Designing a nanobody against the phosphocarrier protein HPr

The target is the phosphocarrier protein HPr from Eubacteriales: MTEREIQFSNMEEILQFCSICKKMDADIDVKNGKKWIDGKSLLGLMSLDMGDRLKLVVHGEDEESVDRYFGSFLRKNQS

The starting nanobody, numbered sequentially along its chain: EVQLVESGGGLVQAGGSLRLSCAASGFTISDSLLYWYRQAPGKEREWVAAINDDGETVYADSVKGRFTISRDNSKNTVYLQMNSLKPEDTAVYYCNVVDVSDPGNPKDYWGQGTQVTVSS

Co-folded model of the target and the binder:
Amino acid sequence: MTEREIQFSNMEEILQFCSICKKMDADIDVKNGKKWIDGKSLLGLMSLDMGDRLKLVVHGEDEESVDRYFGSFLRKNQS
Amino acid sequence: EVQLVESGGGLVQAGGSLRLSCAASGFTISDSLLYWYRQAPGKEREWVAAINDDGETVYADSVKGRFTISRDNSKNTVYLQMNSLKPEDTAVYYCNVVDVSDPGNPKDYWGQGTQVTVSS
């Protein structure tokens, strides 16, 4: 299980994220507080508020692969 | 060479209809996210509609029930059917394609735009 902090700035990023998730065999969830959203569900992802701090949870992929696939969505101010 | 060419824009009276087309060449759209955006003079570009590679569609609230996005993978083309047009729909409409066939390396393409003008 790999966890990362992510953020969406606009609808285009949500659509790109969802399509990337659908092309992976891994189970992918997006956590917003107590709510768990299937990363492969476009309608679920569209329920998120822009600018929210979100947690990406990926099962069955290593950290390097997650960073490669989702790098543009990762929050960059967490050094 | 990758190209996106929008067509179908023009001048129409309020309440009228237009159908925009965006023909892609140099790549296939079958593994792509397809978007329509628009930009009115003096305003920021805004998202209008999207259709994903599975055919799921989503719309901005301002166009829901009036606009329909569709795709024809055999013609490598995305469409925007615009009905019940209003003067506030006046803008340059842009086709945007995001190729996600390689999810580690998505590729983003934009057309040149087509003008839509809706007179009252």

All structures and binding outcomes here are computed predictions, not measurements.

1. Problem: Does Ala50 to Ile, in the binder's CDR2, reduce predicted affinity for the target? Solution: Yes, it reduces it. Isoleucine adds branched hydrophobic bulk, but neither the starting design nor this candidate has a reliably modelled position on HPr, so contacts cannot explain the loss.

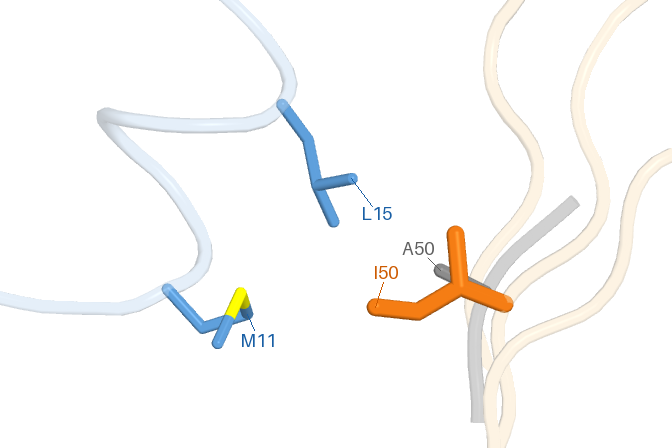
Ala50 to Ile near the target's Met11 and Leu15, with the old side chain gray, the new one orange and target residues blue. Each close-up shows one of several predicted models, with close polar atoms joined by dashes; the text counts only contacts that most of the models share.

2. Problem: What is the binding consequence of Ala50 to Leu? Solution: Reduced predicted binding. The pose remains uncertain, but two larger side chains faring worse suggests that this position has little room.

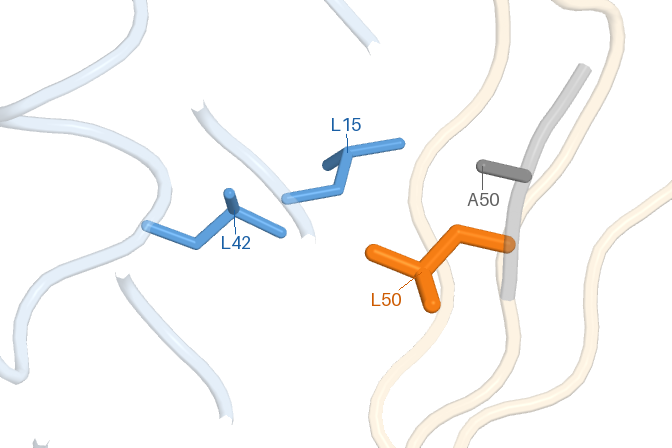
Ala50 to Leu, with the target's Leu15 and Leu42.

3. Problem: Following Asp108 to Leu in CDR3, how does the binder compare with the current lead, still the starting design? Solution: It is predicted to bind worse. A negative charge gives way to a hydrophobic group, with no dependable interface to show why that costs anything.

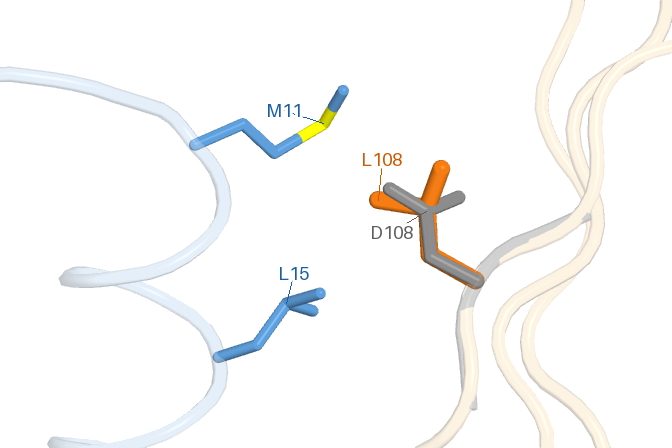
Asp108 to Leu, with the target's Met11 and Leu15 and the old binder overlaid on the new pose.

4. Problem: Is Val58 to Gly in CDR2, together with Gly104 to Ser in CDR3, favourable or unfavourable for binding? Solution: Unfavourable, by prediction. One substitution removes a side chain and the other adds one, but with the pose unresolved neither can be singled out.

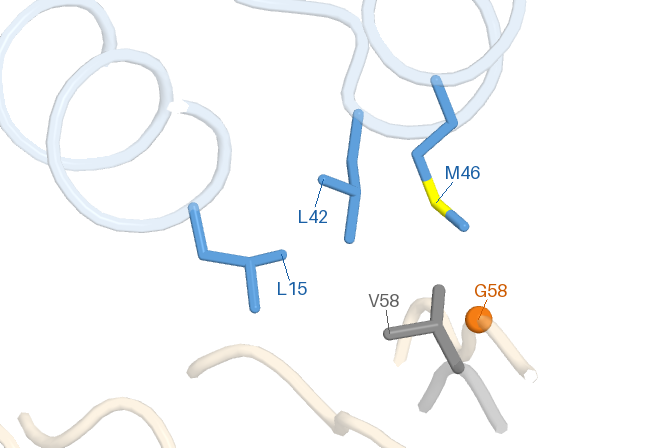
Val58 to Gly, with the target's Leu15, Leu42 and Met46.

5. Problem: Would Asn52 to Tyr in CDR2 make the binder worse or better? Solution: Worse, in the prediction. The aromatic ring brings no well-defined binding mode, and the cause is unclear.

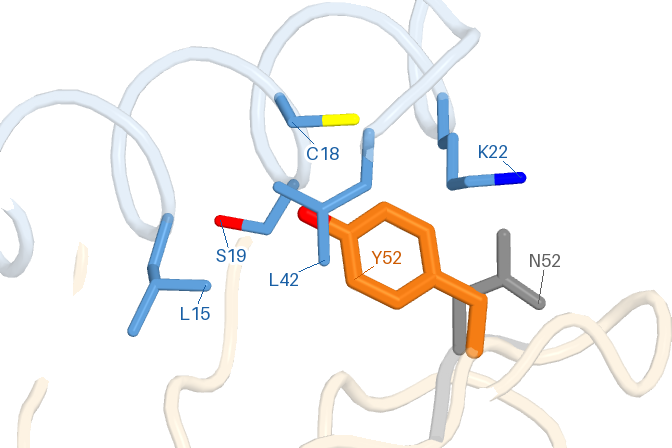
Asn52 to Tyr, with the target's Leu15, Cys18, Ser19, Lys22 and Leu42 and the old binder superimposed on the new pose.

6. Problem: Does Asp108 to Met reduce predicted affinity? Solution: No, it leaves it about as is, and the lead stands. The pose is still uncertain, but since methionine also removes the charge, that alone is unlikely to explain the leucine result.

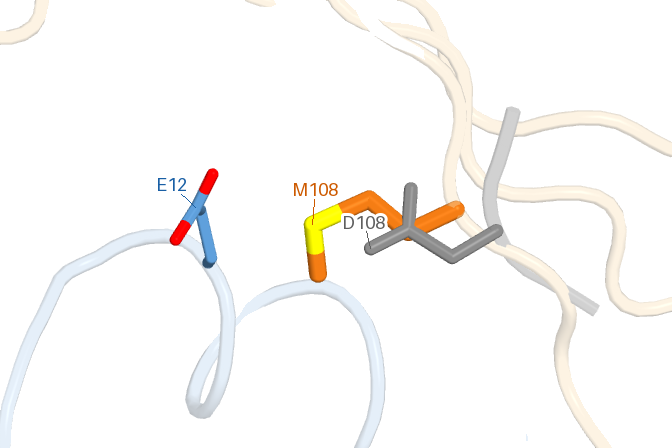
Asp108 to Met, with the target's Glu12.

7. Problem: What is the consequence of combining Asp53 to Phe and Asp54 to Asn in CDR2 with Val100 to Thr and Pro103 to Ala in CDR3? Solution: Reduced predicted binding. CDR2 loses acidic groups and CDR3 loses hydrophobic surface, but there are no trustworthy contacts to separate the effects.

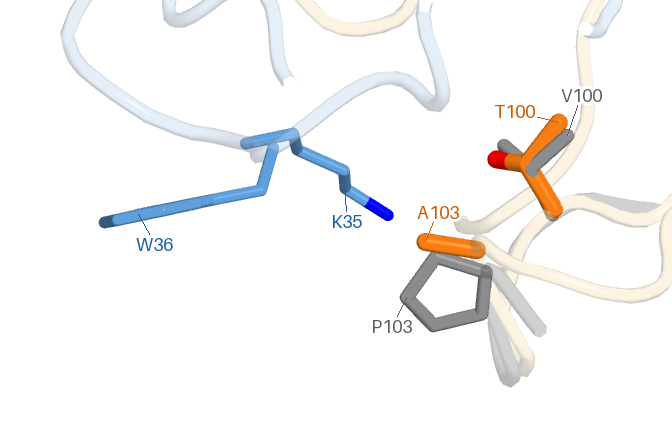
Pro103 to Ala and Val100 to Thr, with the target's Lys35 and Trp36 and the old binder overlaid on the new pose.

8. Problem: Following Tyr35 to Trp in CDR1, how does the binder compare with the current lead? Solution: It is predicted to bind far better and becomes the lead. A defined pose appears, with Trp35 resting against the target's helical residues Met11, Glu12 and Leu15. The broader ring plausibly helps seat the binder by covering this largely nonpolar patch.

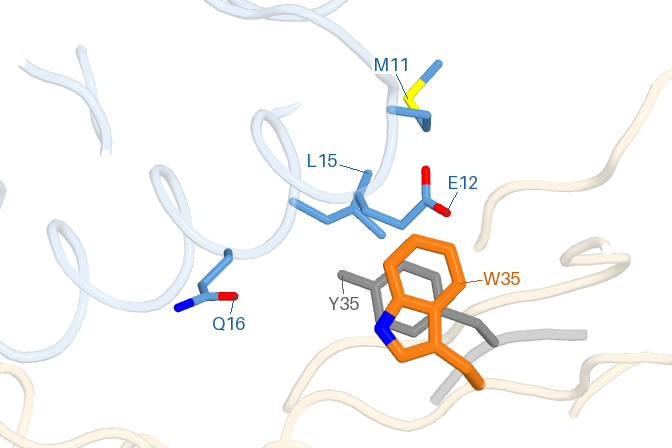
Tyr35 to Trp, with the target's Met11, Glu12, Leu15 and Gln16.

9. Problem: Is Val100 to Phe in CDR3 favourable or unfavourable? Solution: Favourable in the prediction, and it is carried forward. Valine only grazes the target's Ser19 and Lys23, whereas phenylalanine lies against Gln16, Ser19, Ile20 and Lys23. Its reach probably lets it cover Ile20 and the carbon portions of the polar neighbours.

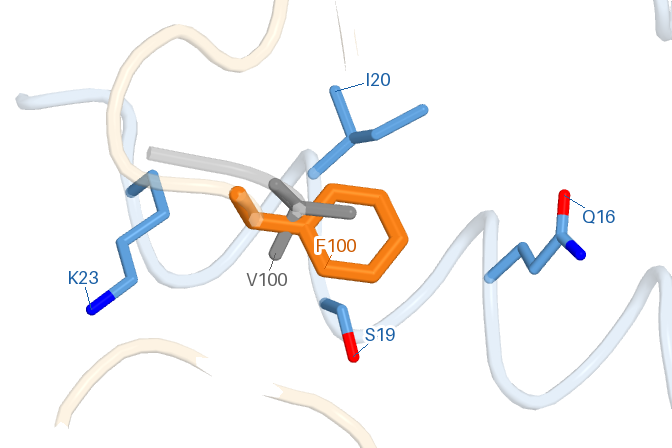
Val100 to Phe, with the target's Gln16, Ser19, Ile20 and Lys23.

10. Problem: Would Phe100 to Ser make the binder worse or better? Solution: Far worse, by prediction. Serine keeps contact with the target's Lys23 but gives up Gln16, Ser19 and Ile20, while the binder's Asp31 trades packing against Lys23 for a backbone hydrogen bond. The series of serine, valine and phenylalanine suggests that position 100 needs hydrophobic bulk.

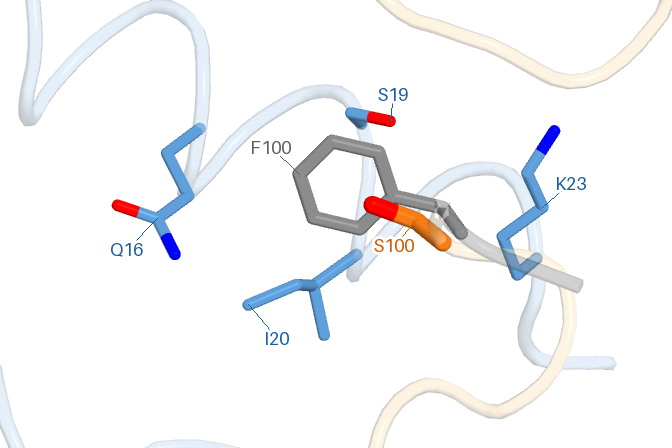
Phe100 to Ser, with the target's Gln16, Ser19, Ile20 and Lys23.

11. Problem: Does Gly104 to His in CDR3 reduce predicted affinity? Solution: Yes, it reduces it. Histidine presses against the target's Arg68 and Tyr69, which glycine only brushes, but the salt bridge from the binder's Asp102 to Arg68 disappears. The added contact may not repay the lost charge pair, or the loop may need glycine's flexibility.

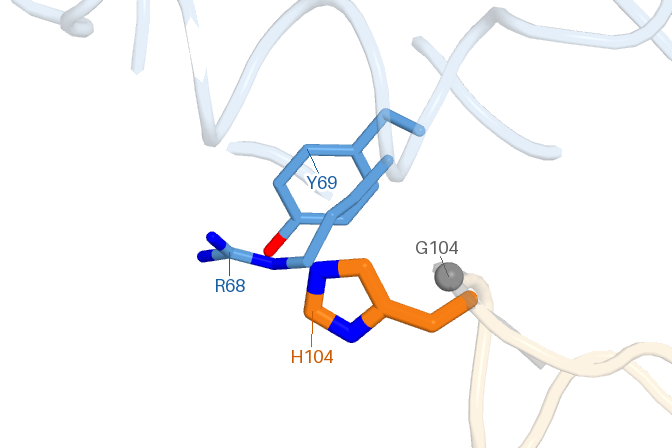
Gly104 to His, with the target's Arg68 and Tyr69.

12. Problem: What is the consequence of Pro103 to Leu with Lys107 to Pro, both in CDR3? Solution: Enhanced predicted binding, giving a new lead. Pro103 meets the target's Ile20 and Lys23, while Leu103 meets Lys23 and Tyr69. Position 107 has no lasting target contact either way. The binder's Asp31 exchanges its packing and salt bridge with Lys23 for a backbone hydrogen bond. Leucine may suit the aromatic Tyr69 and proline may stiffen the loop, but their contributions are not separated.

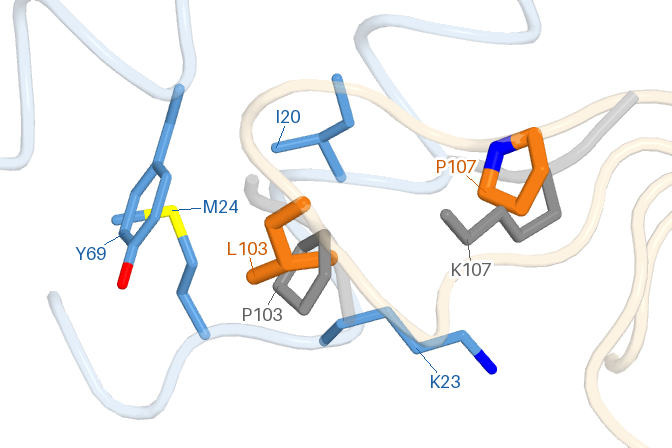
Pro103 to Leu and Lys107 to Pro, with the target's Ile20, Lys23, Met24 and Tyr69.

13. Problem: Following Ala50 to Glu, how does the binder compare with the current lead? Solution: It is predicted to bind far worse. Alanine lightly contacts the target's Leu15, and with glutamate the defined pose is lost. Every larger residue tried here fares worse, which points to crowding, probably aggravated by a charge beside leucine.

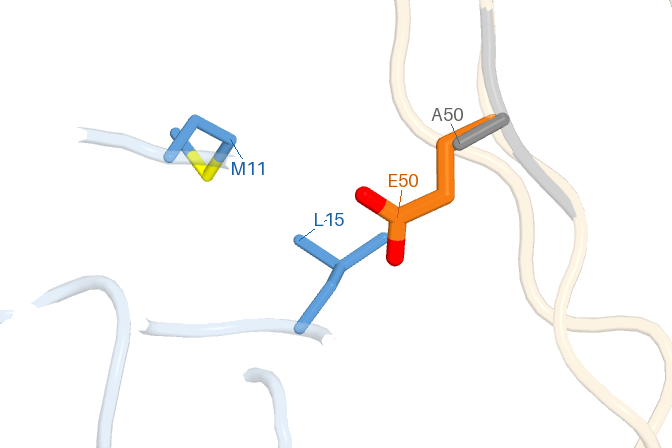
Ala50 to Glu, with the target's Met11 and Leu15 and the candidate overlaid on the earlier design's pose.

14. Problem: Is the combination of Asp31 to Gln and Leu33 to Tyr in CDR1, Glu56 to Ile in CDR2 and Asp102 to Gln in CDR3 favourable or unfavourable? Solution: Strongly unfavourable in the prediction. In the lead, Asp31 has a backbone hydrogen bond with the target's Lys23, Leu33 sits against Leu15, Glu56 pairs with Lys22 and contacts Leu42, and Asp102 pairs with Arg68. The candidate has no reliable pose. Removing acids that face basic residues is a plausible cause, as is crowding at Leu15, but no substitution is isolated.

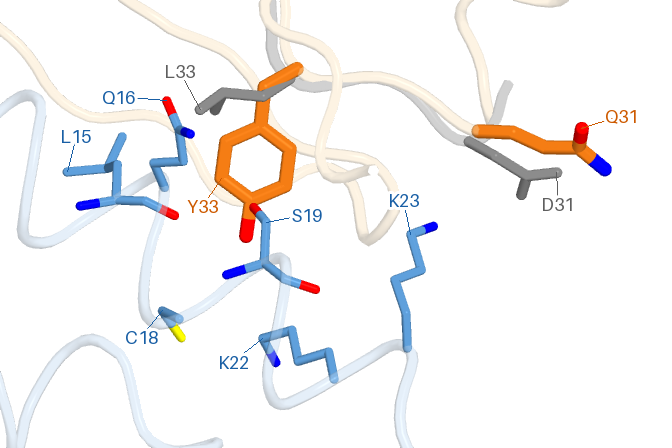
Leu33 to Tyr and Asp31 to Gln, with the target's Leu15, Gln16, Cys18, Ser19, Lys22 and Lys23 and the candidate superimposed on the earlier design's pose.

15. Problem: Would Thr28 to Ser and Ser30 to Ile in CDR1, Asp53 to Ser in CDR2 and Pro106 to Tyr in CDR3 make the binder worse or better? Solution: Better, by prediction, and all are kept. Pro106 only skims the target's Gln16, whereas Tyr106 nestles against Ile20 and Tyr69 and hydrogen-bonds to the Tyr69 backbone. Positions 28 and 30 have no persistent target contact before or after. Position 53 loses its salt bridge to Lys23, but the binder's Asp31 regains its salt bridge and packing there in place of the backbone hydrogen bond. Leu103 gains contact with the target's Ile20, and Phe100 lets go of Lys23. The tyrosine is a likely contributor, though it is not tested alone.

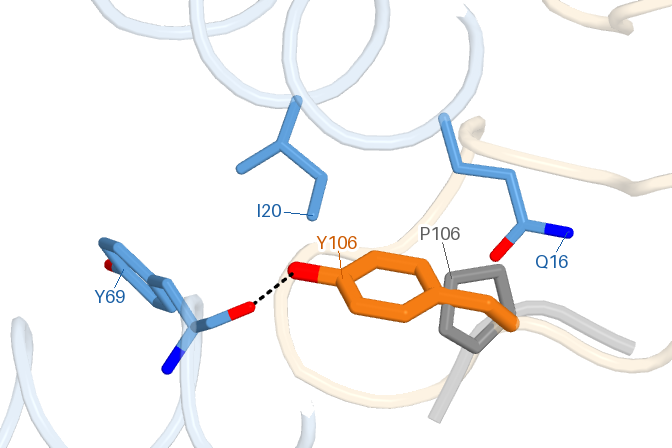
Pro106 to Tyr, with the target's Gln16, Ile20 and Tyr69.

16. Problem: Does Trp35 to Asn reduce predicted affinity? Solution: No, it leaves it about as is, and the lead keeps tryptophan. Trp35 lies against the target's Glu12 and Leu15, while asparagine makes no lasting contact. Instead, the binder's Tyr37 packs against Glu12, and its Trp47 and Ala50 against Leu15, although Leu103 loses contact with Ile20. These neighbours seem to compensate, so the ring that helps establish the pose may be dispensable once CDR3 grips more extensively.

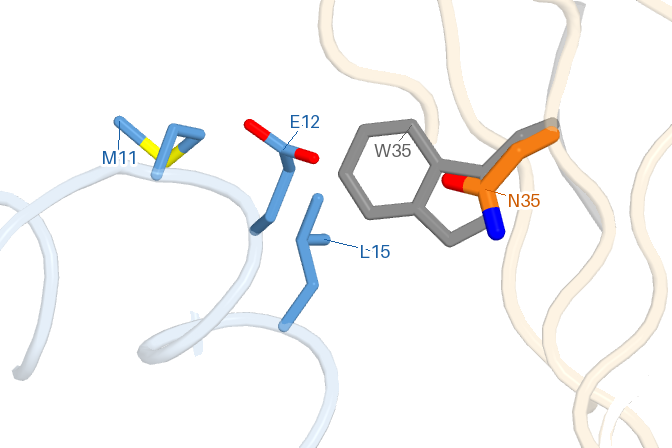
Trp35 to Asn, with the target's Met11, Glu12 and Leu15.

The best design overall is candidate 15, which has a confidently modelled interface and is predicted to bind far better than the start: EVQLVESGGGLVQAGGSLRLSCAASGFSIIDSLLWWYRQAPGKEREWVAAINSDGETVYADSVKGRFTISRDNSKNTVYLQMNSLKPEDTAVYYCNVVDFSDLGNYPDYWGQGTQVTVSS

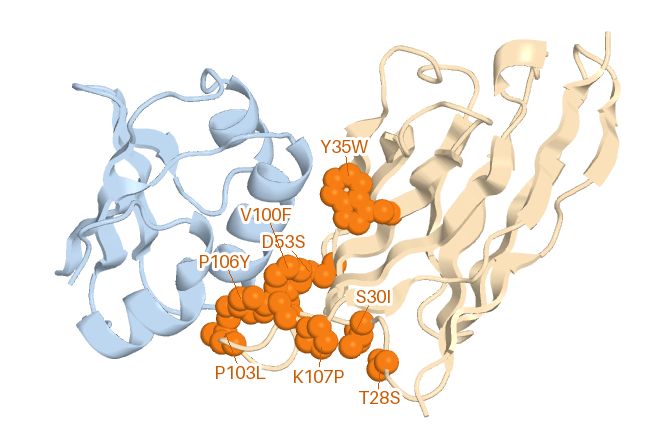
The whole final complex, with the target pale blue, the binder pale orange and side chains that differ from the start as orange spheres.

What does HPr want from a binder? The predictions favor hydrophobic cover for its mostly helical surface. In CDR3, that means an aromatic Phe100 over the target's Gln16, Ser19 and Ile20, with Leu103 and Tyr106 against Ile20 and Tyr69. Leu103 also reaches Lys23 and Met24, and Tyr106 adds a hydrogen bond to the target backbone. Around the target's Leu15, the binder's Leu33, Trp35 and Val58 supply nonpolar contact, with Val58 extending to Met46. Tryptophan at 35 beats tyrosine early, though asparagine does about as well in the finished design. From the framework, Trp47 meets the target's Met11 and Tyr37 hydrogen-bonds to Glu12.

The predictions also favor acidic partners for the target's lysines: Asp31 for Lys23, and Asp54 and Glu56 for Lys22, although these are not tested singly. They argue against enlarging the binder's Ala50, putting a small polar residue at 100, replacing Gly104 with something as bulky as histidine, or making sweeping changes that strip several acids at once.